# Designing a minibinder against an ArsR-type protein from Facklamia hominis

The target was a protein from *Facklamia hominis* containing an ArsR-type helix-turn-helix domain, and the sequence used may cover only that domain.

Target sequence: MTNYTCYDDQEIKNEQEKVDQFLQSKQLCKKVNIFKLLGDLNRIKIIELLANYDKLCVYEISRLINASVATTSHHLIALKNNHLIGSKKEGKHVLYFLEDPKVIQVLRLAAQLGTYKN

The target's site combined helical residues (V58, Y59, R63 and a face running from V69 to N81), strand residues (K89, H93, V94 and Y96) and loop residues (S68, G91 and K92). The binder was a 65-residue miniprotein.

Starting binder sequence: DFDFNMTDEELSDFASRGIEILEDGDASDDEVERFFEALMKLEDGDDDGFYEALEILLEIVERNQ

Predicted structure:
Amino acid sequence: MTNYTCYDDQEIKNEQEKVDQFLQSKQLCKKVNIFKLLGDLNRIKIIELLANYDKLCVYEISRLINASVATTSHHLIALKNNHLIGSKKEGKHVLYFLEDPKVIQVLRLAAQLGTYKN
Amino acid sequence: DFDFNMTDEELSDFASRGIEILEDGDASDDEVERFFEALMKLEDGDDDGFYEALEILLEIVERNQ
Repeated sequence: MTNYTCYDDQEIKNEQEKVDQFLQSKQLCKKVNIFKLLGDLNRIKIIELLANYDKLCVYEISRLINASVATTSHHLIALKNNHLIGSKKEGKHVLYFLEDPKVIQVLRLAAQLGTYKN
Repeated sequence: DFDFNMTDEELSDFASRGIEILEDGDASDDEVERFFEALMKLEDGDDDGFYEALEILLEIVERNQ
């Protein structure tokens, strides 16, 4: 068996520059922002709908998730601003579609996260 | 007051056009929240919501001319 000894204060300071490089990176903030975005049931429902339908307008989405047009639209701009969904005008209507399918894999793994035997 | 009547489809189209304007105009978080609060009023039957929503969109359009 090996005996563990903690880093002393000087050893911590020596590691600090390397640790700060990955703990203070913009990539951590980006991860936090994505998970905050996905932490809403209606936004997840919208993503799931758009994974199963080619494109939908706000009215169709609002009816299918049973939410108001205003609430649905608020979620759509949030998802669009973060590049998870896109939109295009077809005739008089704006249609929304899933733009980054990687989000489906994130949701799949999230559903599996924290399941383990004692 | 004018009899203002908007179908659910017209409200949906208005909301989507509003989203485009907010996005293209780089609307602040505060402007986005105010727009959707106004939409909520409109959807609840308060016609002031329509004029409040339009005011926000017009401010954005005008500053980008």

All structures were computed, and effects on binding were inferred from those models rather than measured. A script chose the substitutions. Each mutant was built on, and compared with, the baseline, meaning the leading design at that point. The starting binder served as the first baseline, although it could not be placed reliably on the target.

## The binder's second helix

The first substitution was E to K at position 43, in the binder's second helix. With the starting complex uncertain, the glutamate had no known partners. The change was predicted to be damaging. The mutant could not be docked reliably either, so no contact explained the result, though the reversal of charge may have mattered.

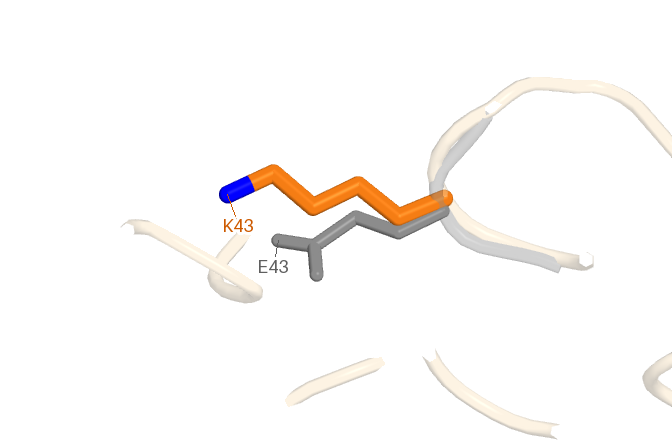
E to K at binder position 43, superimposed with the old side chain gray and the new one orange; target residues, blue in these close-ups, are too distant to appear. Only one of the repeated predictions is pictured each time, with dashes for its possible hydrogen bonds; the discussion ignores those that don't recur across predictions.

F to N at position 36 exchanged an aromatic ring, also without defined partners, for a small polar amide. Predicted binding was weaker. The binding mode remained unresolved, and the loss of nonpolar surface was only a possible cause.

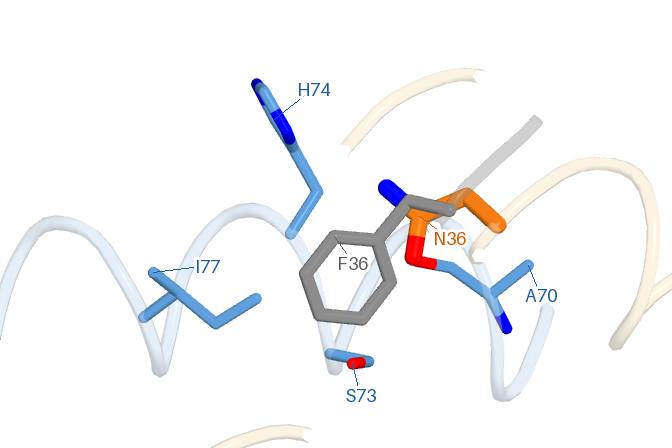
F to N at binder position 36, with target A70, S73, H74 and I77.

F to Y at position 36 added a hydroxyl to that same unplaced ring. This was predicted to be tolerated, with no real gain, and the baseline stayed. The tyrosine lay against target A70 and H74. Retaining a large aromatic ring may have been why it fared better than asparagine.

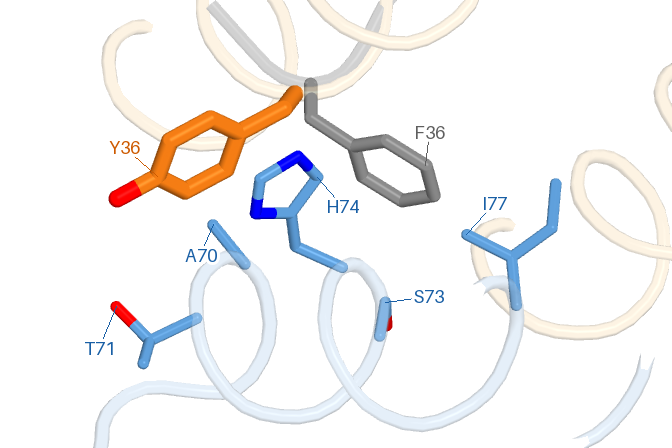
F to Y at binder position 36, with target A70, T71, S73, H74 and I77.

## The first helix and the target's helical face

E to L at position 23 replaced an acidic residue in the binder's first helix, whose contacts were likewise unknown. The substitution was expected to enhance affinity greatly, and this mutant became the baseline. The leucine nestled against target I77, K80 and N81. It probably suited this spot because it could cover both I77 and the hydrocarbon stem of K80 without burying a charge.

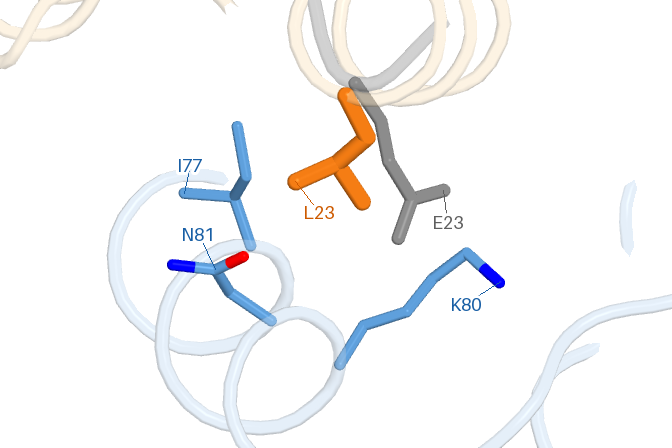
E to L at binder position 23, with target I77, K80 and N81.

Next door, D to E at position 24 lengthened a binder side chain that had no consistent contact with the target. Predicted binding was essentially unchanged, and the substitution was not kept. The glutamate found no lasting partner either, as might be expected of a conservative change outside the interface.

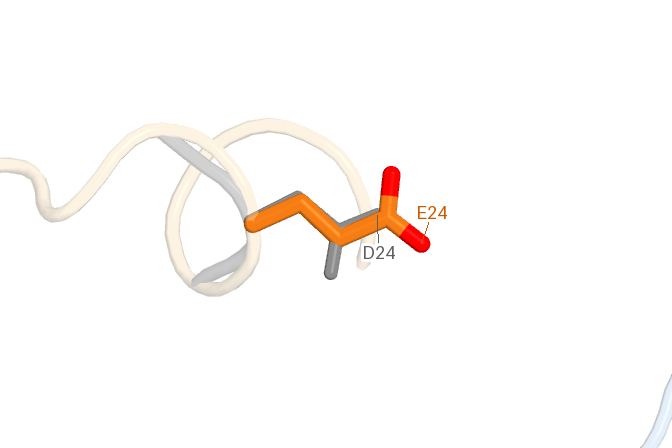
D to E at binder position 24, with no target residue near enough to be drawn.

S to V at position 12 altered an earlier turn of the same helix. The serine had rested against target Y59 and hydrogen-bonded to its backbone. Valine was predicted to be severely damaging. The complex lost its well-defined arrangement, perhaps because a branched side chain was too bulky so close to the target's main chain.

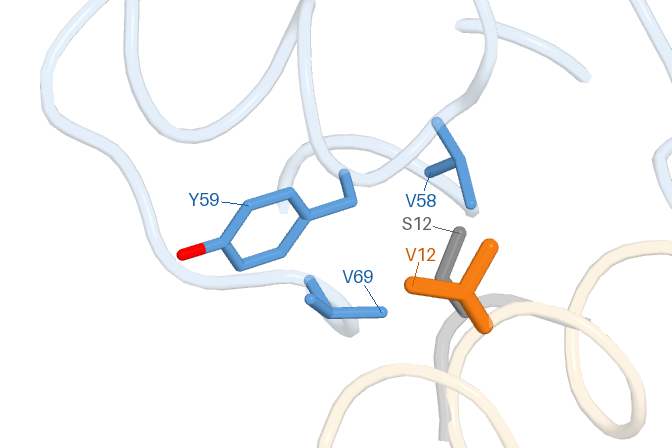
S to V at binder position 12, with target V58, Y59 and V69.

## Across the helices and strands of the site

In the baseline carrying L23, binder F36 lay across target S73, H74 and I77. The substitution F to D at position 36 was expected to reduce affinity sharply. No dependable binding mode remained. Aspartate presumably left the patch uncovered while bringing a charge into a place where shedding water would be costly.

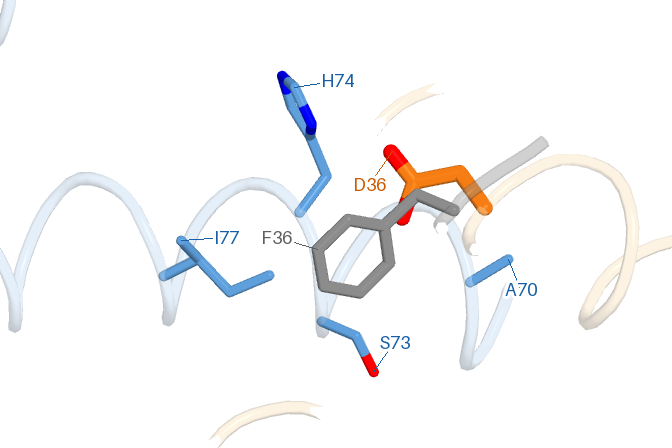
F to D at binder position 36, with target A70, S73, H74 and I77.

S to L at position 16 changed a first-helix serine that touched the target's strand residues V94 and Y96 and hydrogen-bonded to Y96. Predicted binding was much weaker, and the mutant's placement became uncertain. Leucine could not form that bond and may also have been too large, but this one mutant could not separate the two explanations.

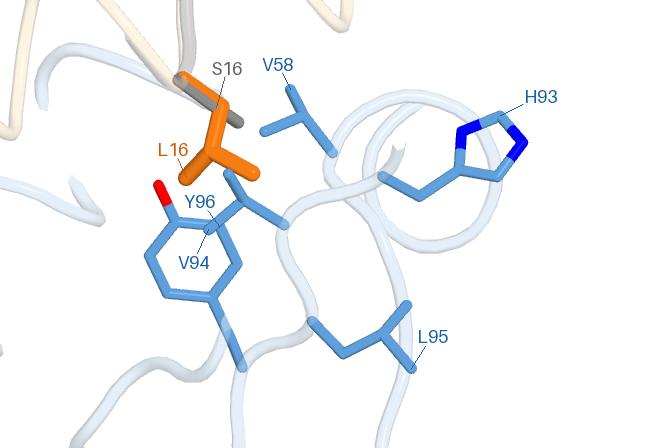
S to L at binder position 16, superimposed beside target V58, H93, V94, L95 and Y96.

F to H at position 36 put a smaller, more polar ring where phenylalanine had met target S73, H74 and I77. It was predicted to be damaging. The histidine contacted A70 and H74 but no longer S73 or I77. Elsewhere, binder S16 lost its hydrogen bond to target Y96, and binder L22 came away from I77. These wider losses suggested that the phenylalanine helped seat the whole binder.

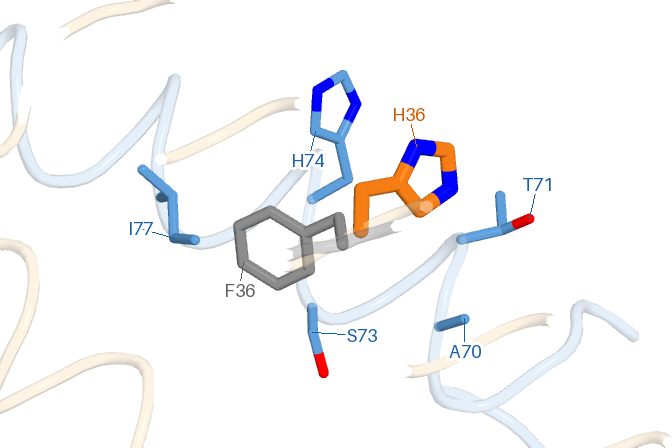
F to H at binder position 36, with target A70, T71, S73, H74 and I77.

## Around target S68, V69 and Y59

E to M at position 43 swapped a carboxylate for a nonpolar chain of similar reach. The binder's glutamate had leaned on target S68 and V69, hydrogen-bonding to S68 and to the backbone of V69 and A70. A large drop in affinity was expected, and the models no longer gave a trustworthy complex. Backbone NH groups at the start of a helix welcome a negatively charged acceptor. Glutamate probably capped the target helix in this way, a role that neither methionine nor the earlier lysine could fill.

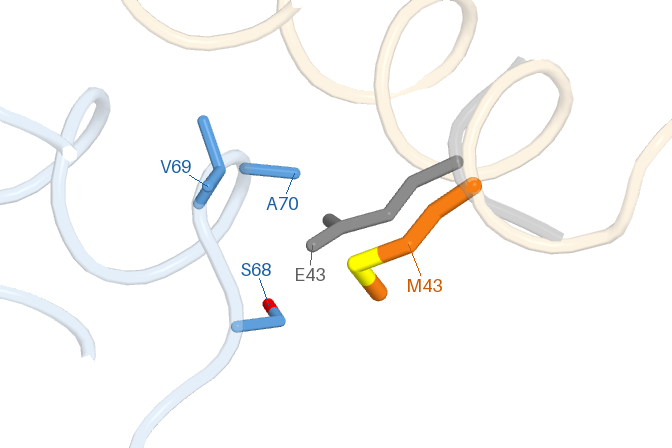
E to M at binder position 43, superimposed beside target S68, V69 and A70.

L to F at position 11 enlarged a first-helix residue that sat against target V69. Predicted binding was weaker. The phenylalanine still reached V69, but neighboring binder S12 lost its hydrogen bond to the backbone of Y59. The rigid ring may have nudged this end of the helix out of position.

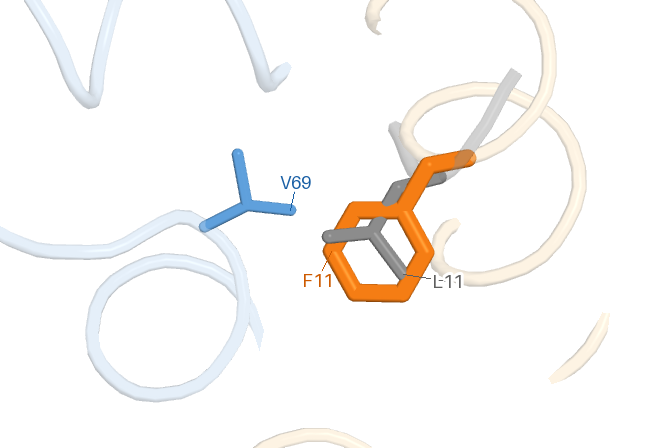
L to F at binder position 11, with target V69.

S to A at position 12 removed just the hydroxyl from the serine that touched target Y59 and bonded to its backbone. This was predicted to be highly damaging. The alanine pressed against V58 and Y59 without the hydrogen bond. One interpretation was that even a methyl group was costly in this close approach unless a polar interaction compensated for it.

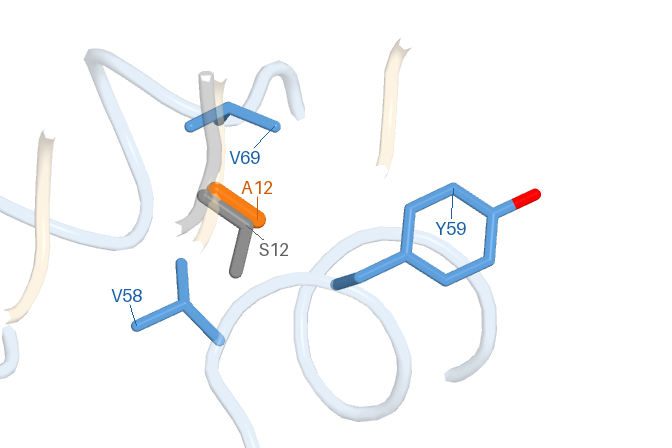
S to A at binder position 12, with target V58, Y59 and V69.

## Along the first helix and the neighboring ring

E to Y at position 20 replaced a binder glutamate that only grazed target S87. The substitution was expected to reduce affinity greatly. The mutant had no reliable placement, and the faint original contact did not explain so large an effect. Lost attraction to nearby target lysines, or crowding by the ring, remained conjectures.

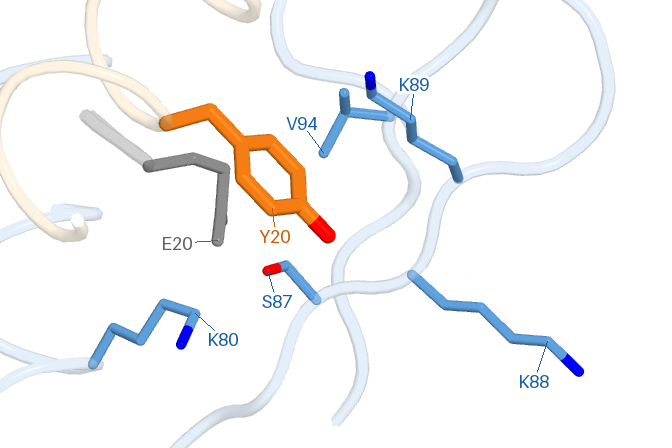
E to Y at binder position 20, with target K80, S87, K88, K89 and V94.

S to R at position 12 introduced a long, positively charged chain in place of the serine bonded to target Y59. Predicted binding fell steeply, and the binder's position could no longer be established. As with valine, a shortage of room was the likely reason.

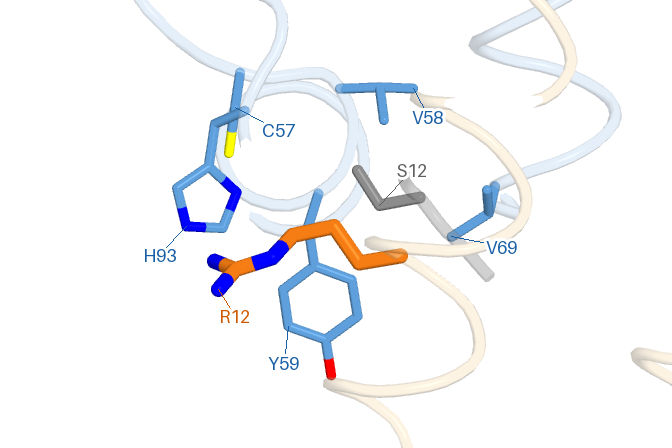
S to R at binder position 12, with target C57, V58, Y59, V69 and H93.

R to Q at position 17 neutralized a first-helix residue that had no persistent target partner. It was predicted to be tolerated, leaving the baseline as it was. The glutamine formed no stable contact either, so the positive charge apparently mattered little in this design.

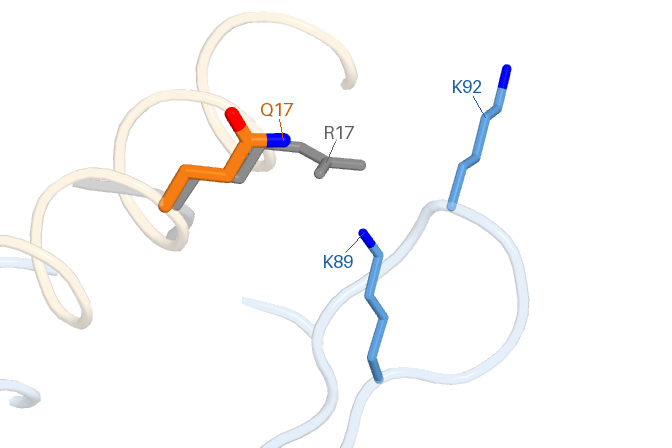
R to Q at binder position 17, with target K89 and K92.

F to A at position 36 cut away the second-helix ring that covered target S73, H74 and I77. Predicted binding was far weaker. Alanine kept only the contact with H74. Binder M40 newly touched target S68, but the S16 bond to Y96 and the L22 contact with I77 disappeared, as they had with histidine. Being nonpolar was apparently not enough here, and the position seemed to need bulk as well.

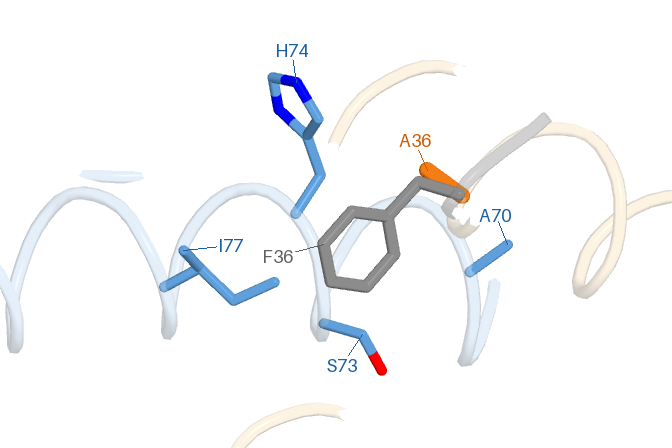
F to A at binder position 36, with target A70, S73, H74 and I77.

S to G at position 12 removed the side chain that had contacted target Y59 and its backbone. The substitution was predicted to be advantageous, and the mutant became the baseline. Glycine only brushed V58 and V69, and the hydrogen bond was gone. That bond was therefore not essential, and its loss alone could not explain the alanine result. A cramped site fitted all the variants: serine may have offset its bulk with a bond, whereas glycine avoided the crowding altogether.

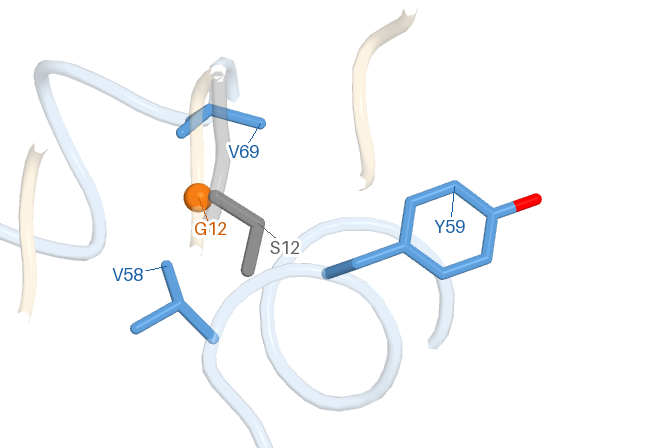
S to G at binder position 12, with target V58, Y59 and V69.

## The assembled interface

The best design overall carried two substitutions, E to L at position 23 and S to G at position 12. Its predicted binding was far stronger than that of the starting binder, and its interface was modelled with confidence.

Final binder sequence: DFDFNMTDEELGDFASRGIEILLDGDASDDEVERFFEALMKLEDGDDDGFYEALEILLEIVERNQ

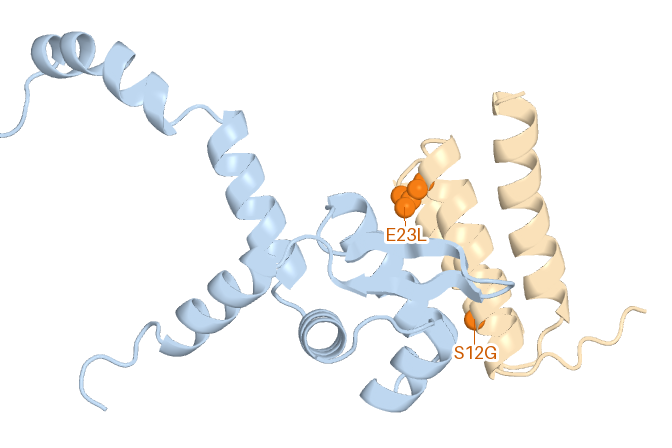
The final complex, with the target pale blue, the binder pale orange and the substituted positions 12 and 23 as orange spheres.

The predictions favored hydrophobic cover for the target's helical face. Binder L23 and F36 gathered around target I77 together with I19, L22 and V32, while L39 and M40 covered A70. Leucine was much preferred to glutamate at position 23. Position 36 called for a large aromatic ring, with tyrosine matching phenylalanine in the starting design, its only test.

Beside that patch, the models favored specific polar partners: glutamate at binder position 43 for the backbone of target V69 and A70, and serine at position 16 for Y96. The final model also paired binder D8 with target R63, D13 with H93, and E33 with H74, although these were never varied. Binder R17 now bonded to the backbone of K92 while lying near the like-charged K89, but positions 17 and 24 had each accepted a substitution earlier.

Near target V58, Y59 and V69, the predictions favored a close fit, with glycine at binder position 12 and leucine rather than phenylalanine at 11. They argued against nonpolar or bulky side chains at 12, leucine at 16, tyrosine in place of E20, small or strongly polar residues at 36, and loss of the carboxylate at 43.